Residue swaps in a nanobody against bacterial uS9

Target, small ribosomal subunit protein uS9 from Bacteria: MNTISGRRKEATAVVRLTKGTGVVTVNKKSIDEYFGRDVAKMIVRQPLVLTKNAEAYDVDAKVQGGGSFGQAGAIRLAISKALLEENPELRAELKKAGYLTRDSRVKERKKVGLKKARKSPQFSKR
Starting nanobody, the first running best: QVQLVESGGGLVQAGGSLRLSCTASGRTSSIRQTAWFRQAPGKEREFLATVILIGDSIYYMDSVKGRFTISRDKGKNTVYLQMDSLKPEDTAVYYCTAGSQGNLFSFYWGQGTQVTVSS

Predicted structure:
């Protein structure tokens, strides 16, 4: 029943897990209404699917800030932490999957276009 | 990097069945999750089902639960989507995707395979 928070860059999420049937609500909307058909709702479900709890708990999430992927990542982290409160033996599995860390982006997007500096587009017009 | 190739699409009458395949090549040892999406013309890509490879944990969205089944052939790096009781609303391009552990931004996508269900 505890409220558990997660953070991913500019996005902040708090979640509450309760025993249930797998209903996921985000900001008072169903996950389908909130994220639509986006990959984001697959991301949010990852820790529940991994631990075979996708139909064991209901999730009530509140999230703000960031974009869709950031919000999904924040919620995923919060769900993973909440699962640990319910069952600490899940720690190794969740950590191995990478669901307990704030994932870093692979590359640093330096200010994008302003300095796209290399005006030599790959291909010389051949 | 990882390349995914879907196959098995085609034309089928309503009520019929198809089995889609998603075969991975390249650095396949980094794959931790495979998922199926579909996209009908003019619509957003729709998530259908996924398998997390460690433990074979599978999840289906309600729109396909009971009709679609994921299975795997670990030796062939292939994930299947068995689609039964097909409806015209299932007409779409079907994509598989594969992701590594925890990464939100590195989903590899196949080219898609067309499924057309005639009424």
């Amino acid at each position: 029943m505890n409220t558990i928070s997660g953070r991913r860059k500019e996005a902040t999420a708090v979640v509450r897990l309760t025993k249930g049937t797998g209903v996921v609500t985000v900001n008072k909307k169903s996950i389908d209404e909130y994220f639509g058909r986006d990959v984001a709702k697959m991301i949010v479900r990852q820790p529940l699917v991994l631990t075979k709890n996708a139909e064991a708990y209901d999730v009530d999430a509140k999230v703000q800030g960031g974009g869709s992927f950031g919000q999904a990542g924040a919620i995923r982290l919060a769900i993973s932490k909440a699962l640990l409160e319910e069952n600490p033996e899940l720690r190794a599995e969740l950590k191995k999957a990478g669901y307990l860390t704030r994932d870093s982006r692979v590359k640093e997007r330096k200010k994008v276009g302003l300095k796209k500096a290399r005006k030599s587009p790959q291909f010389s017009k051949r | 990097q990882v390349q995914l190739v879907e196959s098995g699409g085609g034309l089928v009458q309503a009520g019929g069945s198809l089995r889609l395949s998603c075969t991975a090549s390249g650095r396949t040892s980094s794959i931790r999750q495979t998922a199926w999406f579909r996209q009908a013309p003019g619509k957003e890509r729709e998530f259908l089902a996924t398998v997390i490879l460690i433990g074979d944990s599978i999840y289906y969205m309600d729109s396909v639960k009971g009709r679609f089944t994921i299975s795997r052939d670990k030796g062939k790096n292939t994930v299947y989507l068995q689609m039964d009781s097909l409806k015209p609303e299932d007409t779409a391009v079907y994509y598989c995707t594969a992701g590594s552990q925890g990464n939100l931004f590195s989903f590899y996508w196949g080219q898609g395979t067309q499924v057309t269900v005639s009424s």

Structures and outcomes alike are computed, not measured: each verdict is a prediction of binding that rests on how a model scores the interface. Residues are numbered sequentially along each chain.

1. What happens when the mutant carries S57K/S106G/F107N, one swap in CDR2 and two in CDR3?
Prediction: the mutant ranks far lower than the starting design, which stays the running best. In that design, the S57 side chain hydrogen-bonds to the backbone of target V49 and L50 and to target K52, and F107 lies against target V39, M42 and I43. S106 has no steady contact. The model can't place the mutant reliably, so there are no new contacts to compare. One likely factor is that K57 brings a positive charge towards target K52, but the three swaps can't be separated.

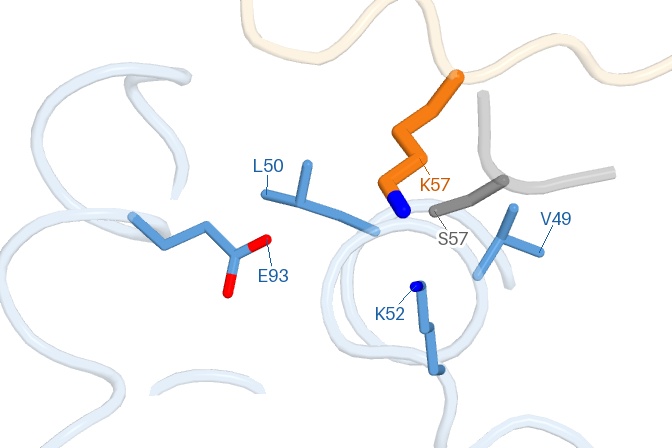
S57K in the binder, with target V49, L50, K52 and E93; the old side chain is gray, the new one orange and the target's residues blue. Only one of the repeated predictions is pictured each time, with dashes for its possible hydrogen bonds; the text counts only contacts that most of the models share.

2. How does the interface respond to S57I/G102D/N103S, again spanning CDR2 and CDR3?
Prediction: it deteriorates badly, and the starting design remains the running best. S57 gives the same hydrogen bonds as before, while the backbone of G102 bonds to target R76 and to the backbone of target A97. N103 touches nothing steadily. Once more the model finds no dependable placement for the mutant. Isoleucine can't make the side-chain hydrogen bonds of serine, which may contribute, though the blame can't be divided among the swaps.

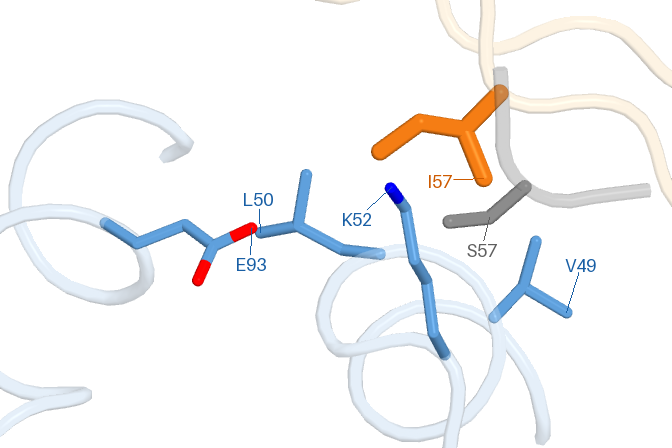
S57I in the binder, with target V49, L50, K52 and E93.

3. What do I52K in CDR2 and G102D/F107L in CDR3 do together?
Prediction: this mutant also ranks far below the running best, still the starting design. There, I52 rests on target Q46, V49 and L50, G102 makes its two backbone hydrogen bonds, and F107 covers target V39, M42 and I43. The mutant's own pose is too uncertain to read. A charged lysine is probably a poor replacement for isoleucine beside V49 and L50, but the result belongs to all three swaps.

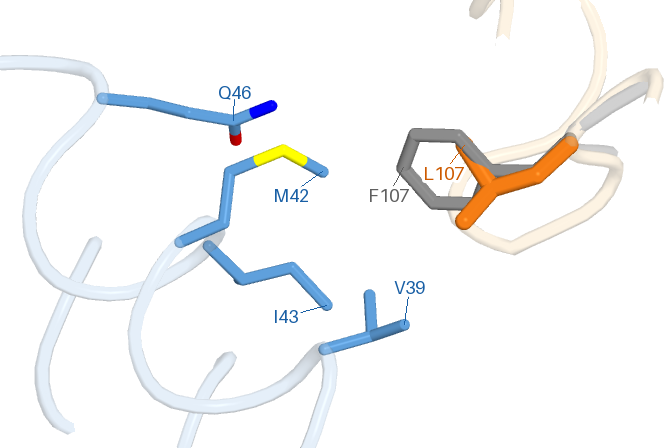
F107L in the binder, laid onto the earlier design's pose, with target V39, M42, I43 and Q46.

4. Can the aromatic ring at CDR3 position 105 give way to an acid, F105D?
Prediction: the mutant ranks about level with the running best, so the starting design is kept. F105 lies against target F69 and R105, whereas D105 only grazes R105. Elsewhere, binder L104 picks up contact with target F69, while G102 loses its hydrogen bond to target R76 and F107 loses V39. The new contact between L104 and F69 may partly make up for the missing ring.

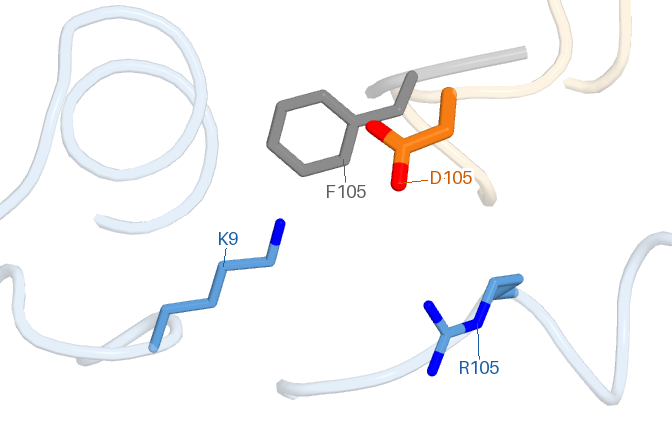
F105D in the binder, with the old binder laid onto the new pose and target K9 and R105 drawn.

5. What if the glycine at CDR2 position 55 becomes an aspartate, G55D?
Prediction: the modelled interface deteriorates sharply, and the starting design carries on. This is a single swap, so the drop belongs to it. G55 offers a backbone hydrogen bond to target K52, but the mutant has no trustworthy pose to show what replaces it. A plausible reason is repulsion, since D55 adds a negative charge in the neighbourhood of target E93.

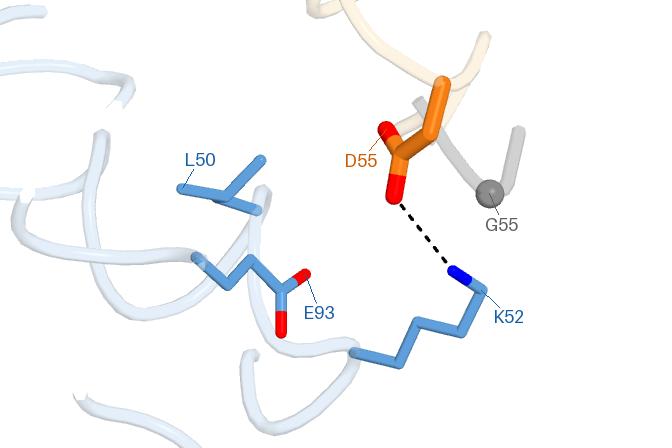
G55D in the binder, with target L50, K52 and E93.

6. Does it matter if S57A trims CDR2 while L104I reshapes a CDR3 side chain?
Prediction: hardly at all; the pair ranks about even with the starting design, which is retained. A57 gives up the serine's hydrogen bonds and rests on target V49 and L50. I104 keeps the leucine's contacts with target R8 and I43 and adds F69. Binder I54 also gains target K96, while G55 loses its hydrogen bond to K52. Isoleucine is as greasy as leucine, which probably helps it serve in the same place.

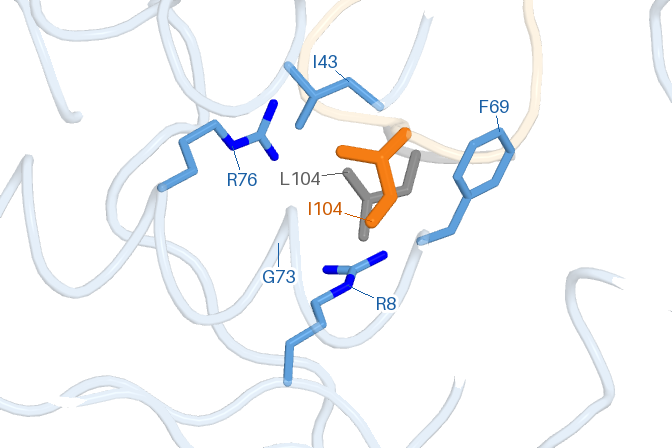
L104I in the binder, with target R8, I43, F69, G73 and R76.

7. How does a CDR2 carrying I54L/G55N/I58T compare?
Prediction: the mutant ranks higher and becomes the running best, so all three swaps are carried forward. I54 only grazes target L50 and K96; L54 settles against both and adds A97. G55's backbone bond to K52 is replaced by side-chain hydrogen bonds from N55 to the backbone of target L50 and to E93. Position 58 grazes V49 before and after. Elsewhere, A35 gains target M42 and G102 loses its bond to R76. Asparagine is neutral and can hydrogen-bond to E93, which may be part of the gain, but the swaps aren't tested separately.

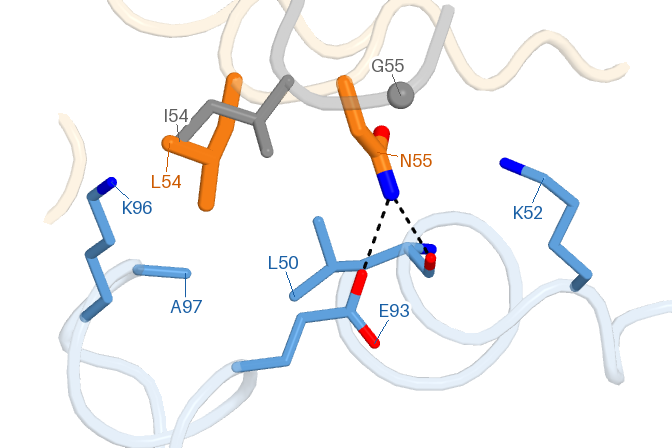
I54L and G55N in the binder, with target L50, K52, E93, K96 and A97.

8. What becomes of the new CDR2 under I52V/L54E/S57I?
Prediction: the modelled interface falls apart, ranking far below the running best, which is unchanged. In that design, I52 covers target Q46, V49 and L50, L54 covers L50, K96 and A97, and S57 makes its hydrogen bonds. The mutant has no reliable pose. Placing a charged glutamate where leucine met L50 and A97 is a likely cost, though the other two swaps may matter as much.

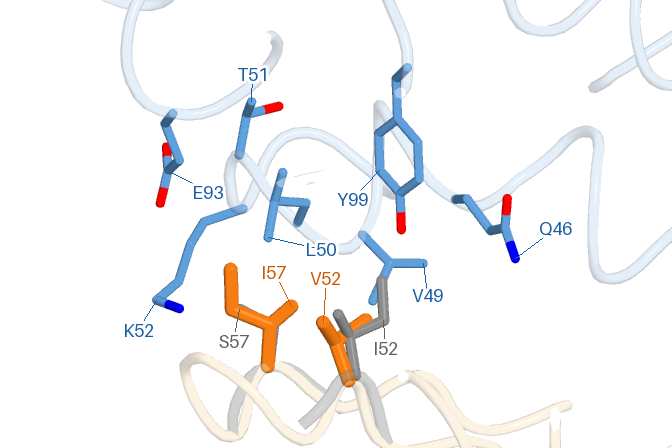
I52V and S57I in the binder, laid onto the earlier design's pose, with target Q46, V49, L50, T51, K52, E93 and Y99.

9. And if the swaps are I52M/Y59G in CDR2 and Q101V in CDR3?
Prediction: far lower again, with the running best left as it was. Before the swaps, I52 has its contacts with target Q46, V49 and L50, Y59 lies against R45, V49 and A54, and Q101 touches A97. Afterwards the model can't settle on a placement. Glycine has no side chain with which to replace the tyrosine's contacts, a probable but unproven part of the loss.

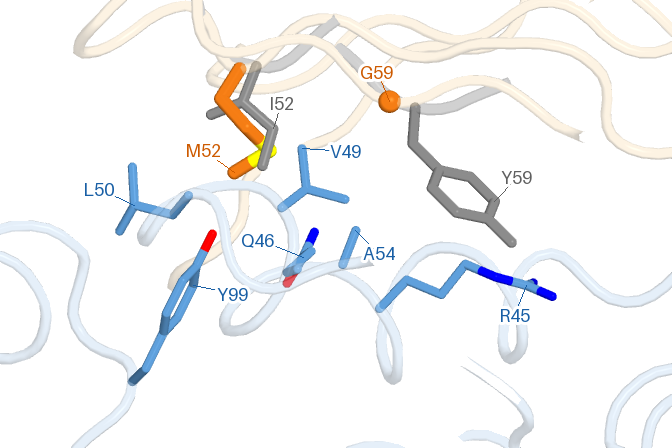
I52M and Y59G in the binder, with target R45, Q46, V49, L50, A54 and Y99.

10. What follows from N55E in CDR2 with N103T/L104R in CDR3?
Prediction: the mutant ranks lower, and the running best stands. This time the contacts can be compared. E55 loses both of N55's hydrogen bonds, touches target L50 and puts a like charge close to E93, the likeliest source of trouble. T103 gains hydrogen bonds to target R8 and S104, and F105 gains R76. R104, however, merely grazes R8 where L104 had rested on I43. The new bonds don't rescue the combination.

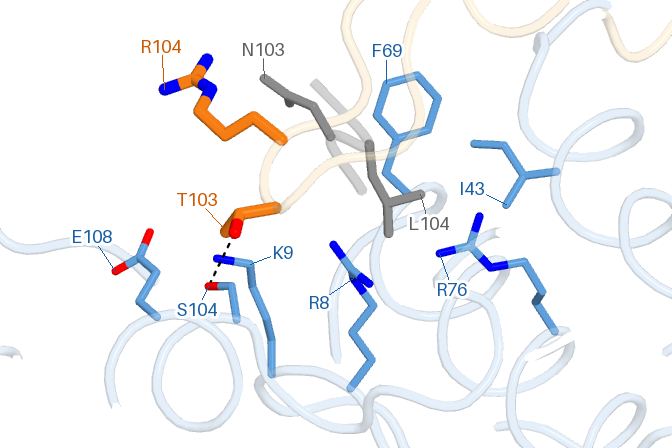
L104R and N103T in the binder, with target R8, K9, I43, F69, R76, S104 and E108.

11. Can A35Y in CDR1 and S57T/Y59W in CDR2 add useful bulk?
Prediction: no, the interface deteriorates severely and the running best is kept. A35 touches target M42, S57 hydrogen-bonds to V49, L50 and K52, and Y59 rests on R45, V49 and A54. None of the replacements can be placed with confidence. Each new side chain is larger than the old one, so crowding is possible, but the contacts can't show which swap does the harm.

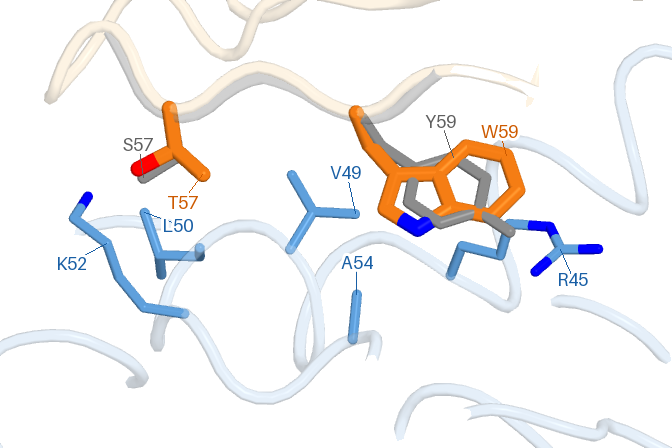
Y59W and S57T in the binder, laid onto the earlier design's pose, with target R45, V49, L50, K52 and A54.

12. What does CDR3 gain or lose with Q101R/F105D?
Prediction: it gains; the mutant ranks higher and is the new running best, carrying both swaps. Q101 touches target A97, while R101's side chain hydrogen-bonds to the backbone of K95 and K96 and lies against G98. F105 had contacted R8; D105 contacts F69. G102 regains its backbone bonds to R76 and A97, L104 adds G73, and A35 loses M42. Arginine's long, polar side chain suits hydrogen bonding, which may explain some of the gain. F105D made little difference alone in the starting design, a hint, not proof, that Q101R matters more.

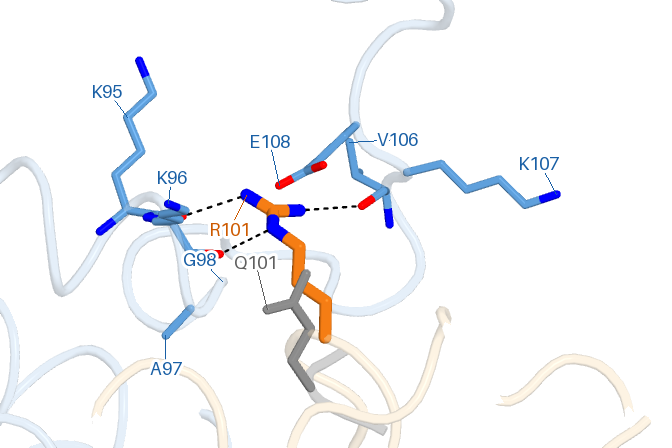
Q101R in the binder, with target K95, K96, A97, G98, V106, K107 and E108.

13. How much rides on the serine hydroxyl in CDR2 if S57A is the only swap?
Prediction: little, as the mutant and the running best rank about the same, and the serine stays. S57 hydrogen-bonds to the backbone of target V49 and L50 and to K52. A57 loses all of these and simply rests on V49 and K52. Alanine is small and uncharged like serine, which may be enough here.

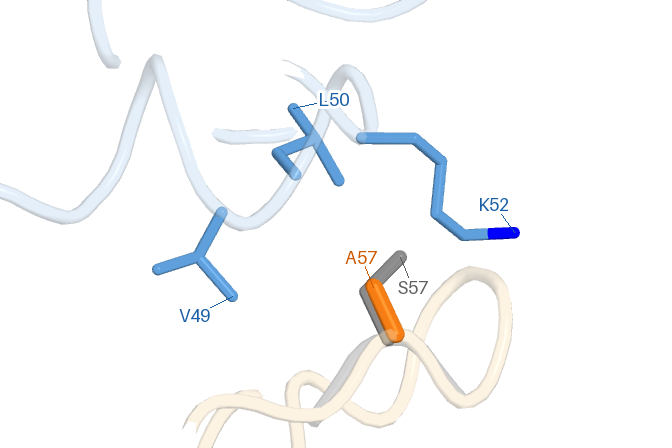
S57A in the binder, with target V49, L50 and K52.

14. What does a larger aromatic side chain do at CDR3 position 107, F107W?
Prediction: the modelled interface improves, and W107 joins the running best. With only one swap, the gain can be credited to it. F107 covers target V39, M42 and I43; W107 keeps the first two and lets go of I43, while A35 regains M42. The count of neighbours doesn't explain the gain, though tryptophan's larger aromatic surface may make more of those it keeps.

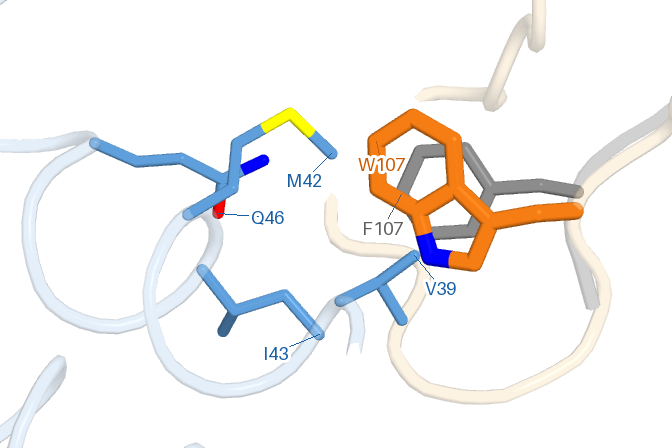
F107W in the binder, with target V39, M42, I43 and Q46.

15. Do L54Y/S57T in CDR2 and R101K in CDR3 serve as well as the residues they replace?
Prediction: they don't; the mutant ranks far lower, and the running best holds. Y54 moves to target E93 and K96, losing L50 and A97. T57 keeps only V49. K101 touches A97 and G98 but drops R101's hydrogen bonds to the backbone of K95 and K96. Beyond the swaps, I52 loses Q46 and N103 loses a backbone bond to R76. Lysine has arginine's charge, so charge alone probably isn't what position 101 supplies, though three swaps share this loss.

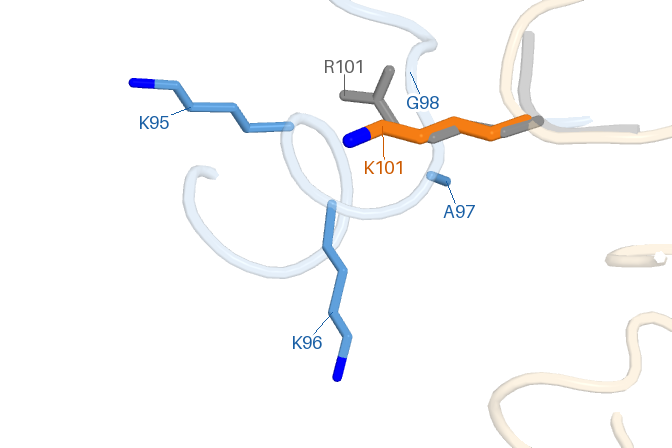
R101K in the binder, with target K95, K96, A97 and G98.

16. What if CDR3 takes R101I/W107Y?
Prediction: the mutant ranks lower, so the running best is retained. I101 contacts target A97 and G98 but can't replace the arginine's side-chain hydrogen bonds, a likely part of the cost. Y107 looks well connected, touching V39, M42 and I43 and hydrogen-bonding to Q46. Q33 also gains M42, and D105 forms a salt bridge with K9. Against that, A35 and F37 lose M42, and G102 loses its bond to R76.

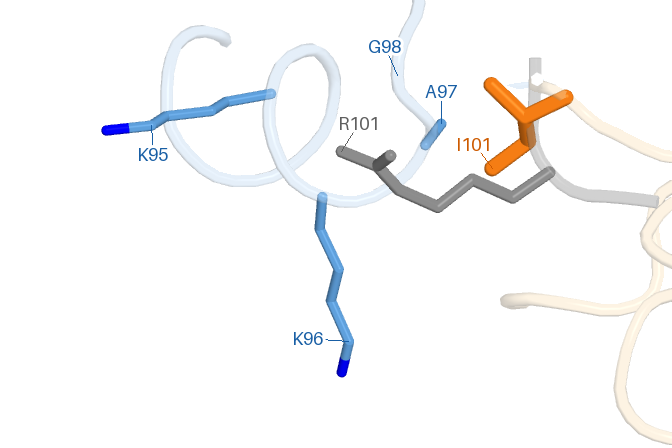
R101I in the binder, with target K95, K96, A97 and G98.

The best design overall is the F107W mutant of trial 14, which differs from the start by I54L/G55N/I58T/Q101R/F105D/F107W and is predicted to rank far higher.

Final nanobody: QVQLVESGGGLVQAGGSLRLSCTASGRTSSIRQTAWFRQAPGKEREFLATVILLNDSTYYMDSVKGRFTISRDKGKNTVYLQMDSLKPEDTAVYYCTAGSRGNLDSWYWGQGTQVTVSS

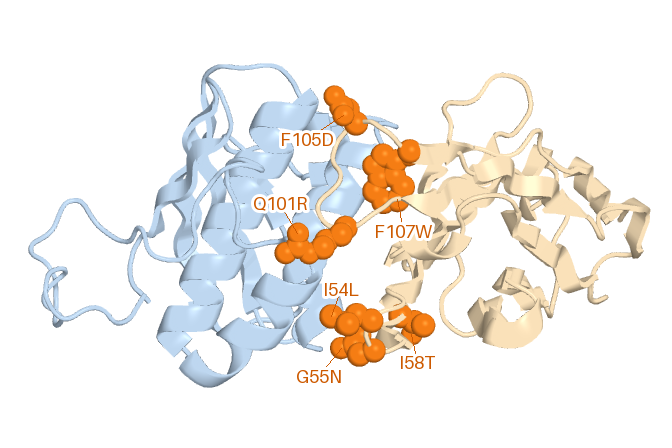
The whole final complex, with the target pale blue, the binder pale orange and the side chains that differ from the start shown as orange spheres.

What this target wants from a binder

The predictions favor a greasy, aromatic surface over target V39, M42 and I43. Binder F37, F47, W107 and W109 provide it, and position 107 gives the clearest lesson: tryptophan beats phenylalanine when tested alone. Asparagine, leucine and tyrosine there appear only in combinations that rank lower.

In CDR2, keep I52 over target Q46, V49 and L50; lysine, valine and methionine all occur in failing combinations, so their separate costs are unknown. Leucine suits position 54, beside L50, K96 and A97. Position 55 favors a neutral side chain that can hydrogen-bond, such as asparagine. Avoid acids near target E93: aspartate fails alone, and glutamate ranks lower in company. Position 57 needs only something small, since alanine matches serine. Y59, over R45, V49 and A54, is best left alone, though its replacements were never tested singly.

In CDR3, arginine at 101 looks useful for its hydrogen bonds to the backbone of K95 and K96, which neither lysine nor isoleucine keeps. Leave G102 free to make its backbone bonds to R76 and A97. Position 104 favors a greasy side chain, and isoleucine seems to do as well as leucine. Position 105 tolerates aspartate. Finally, K65 in the framework offers a salt bridge to target E55 that is worth preserving.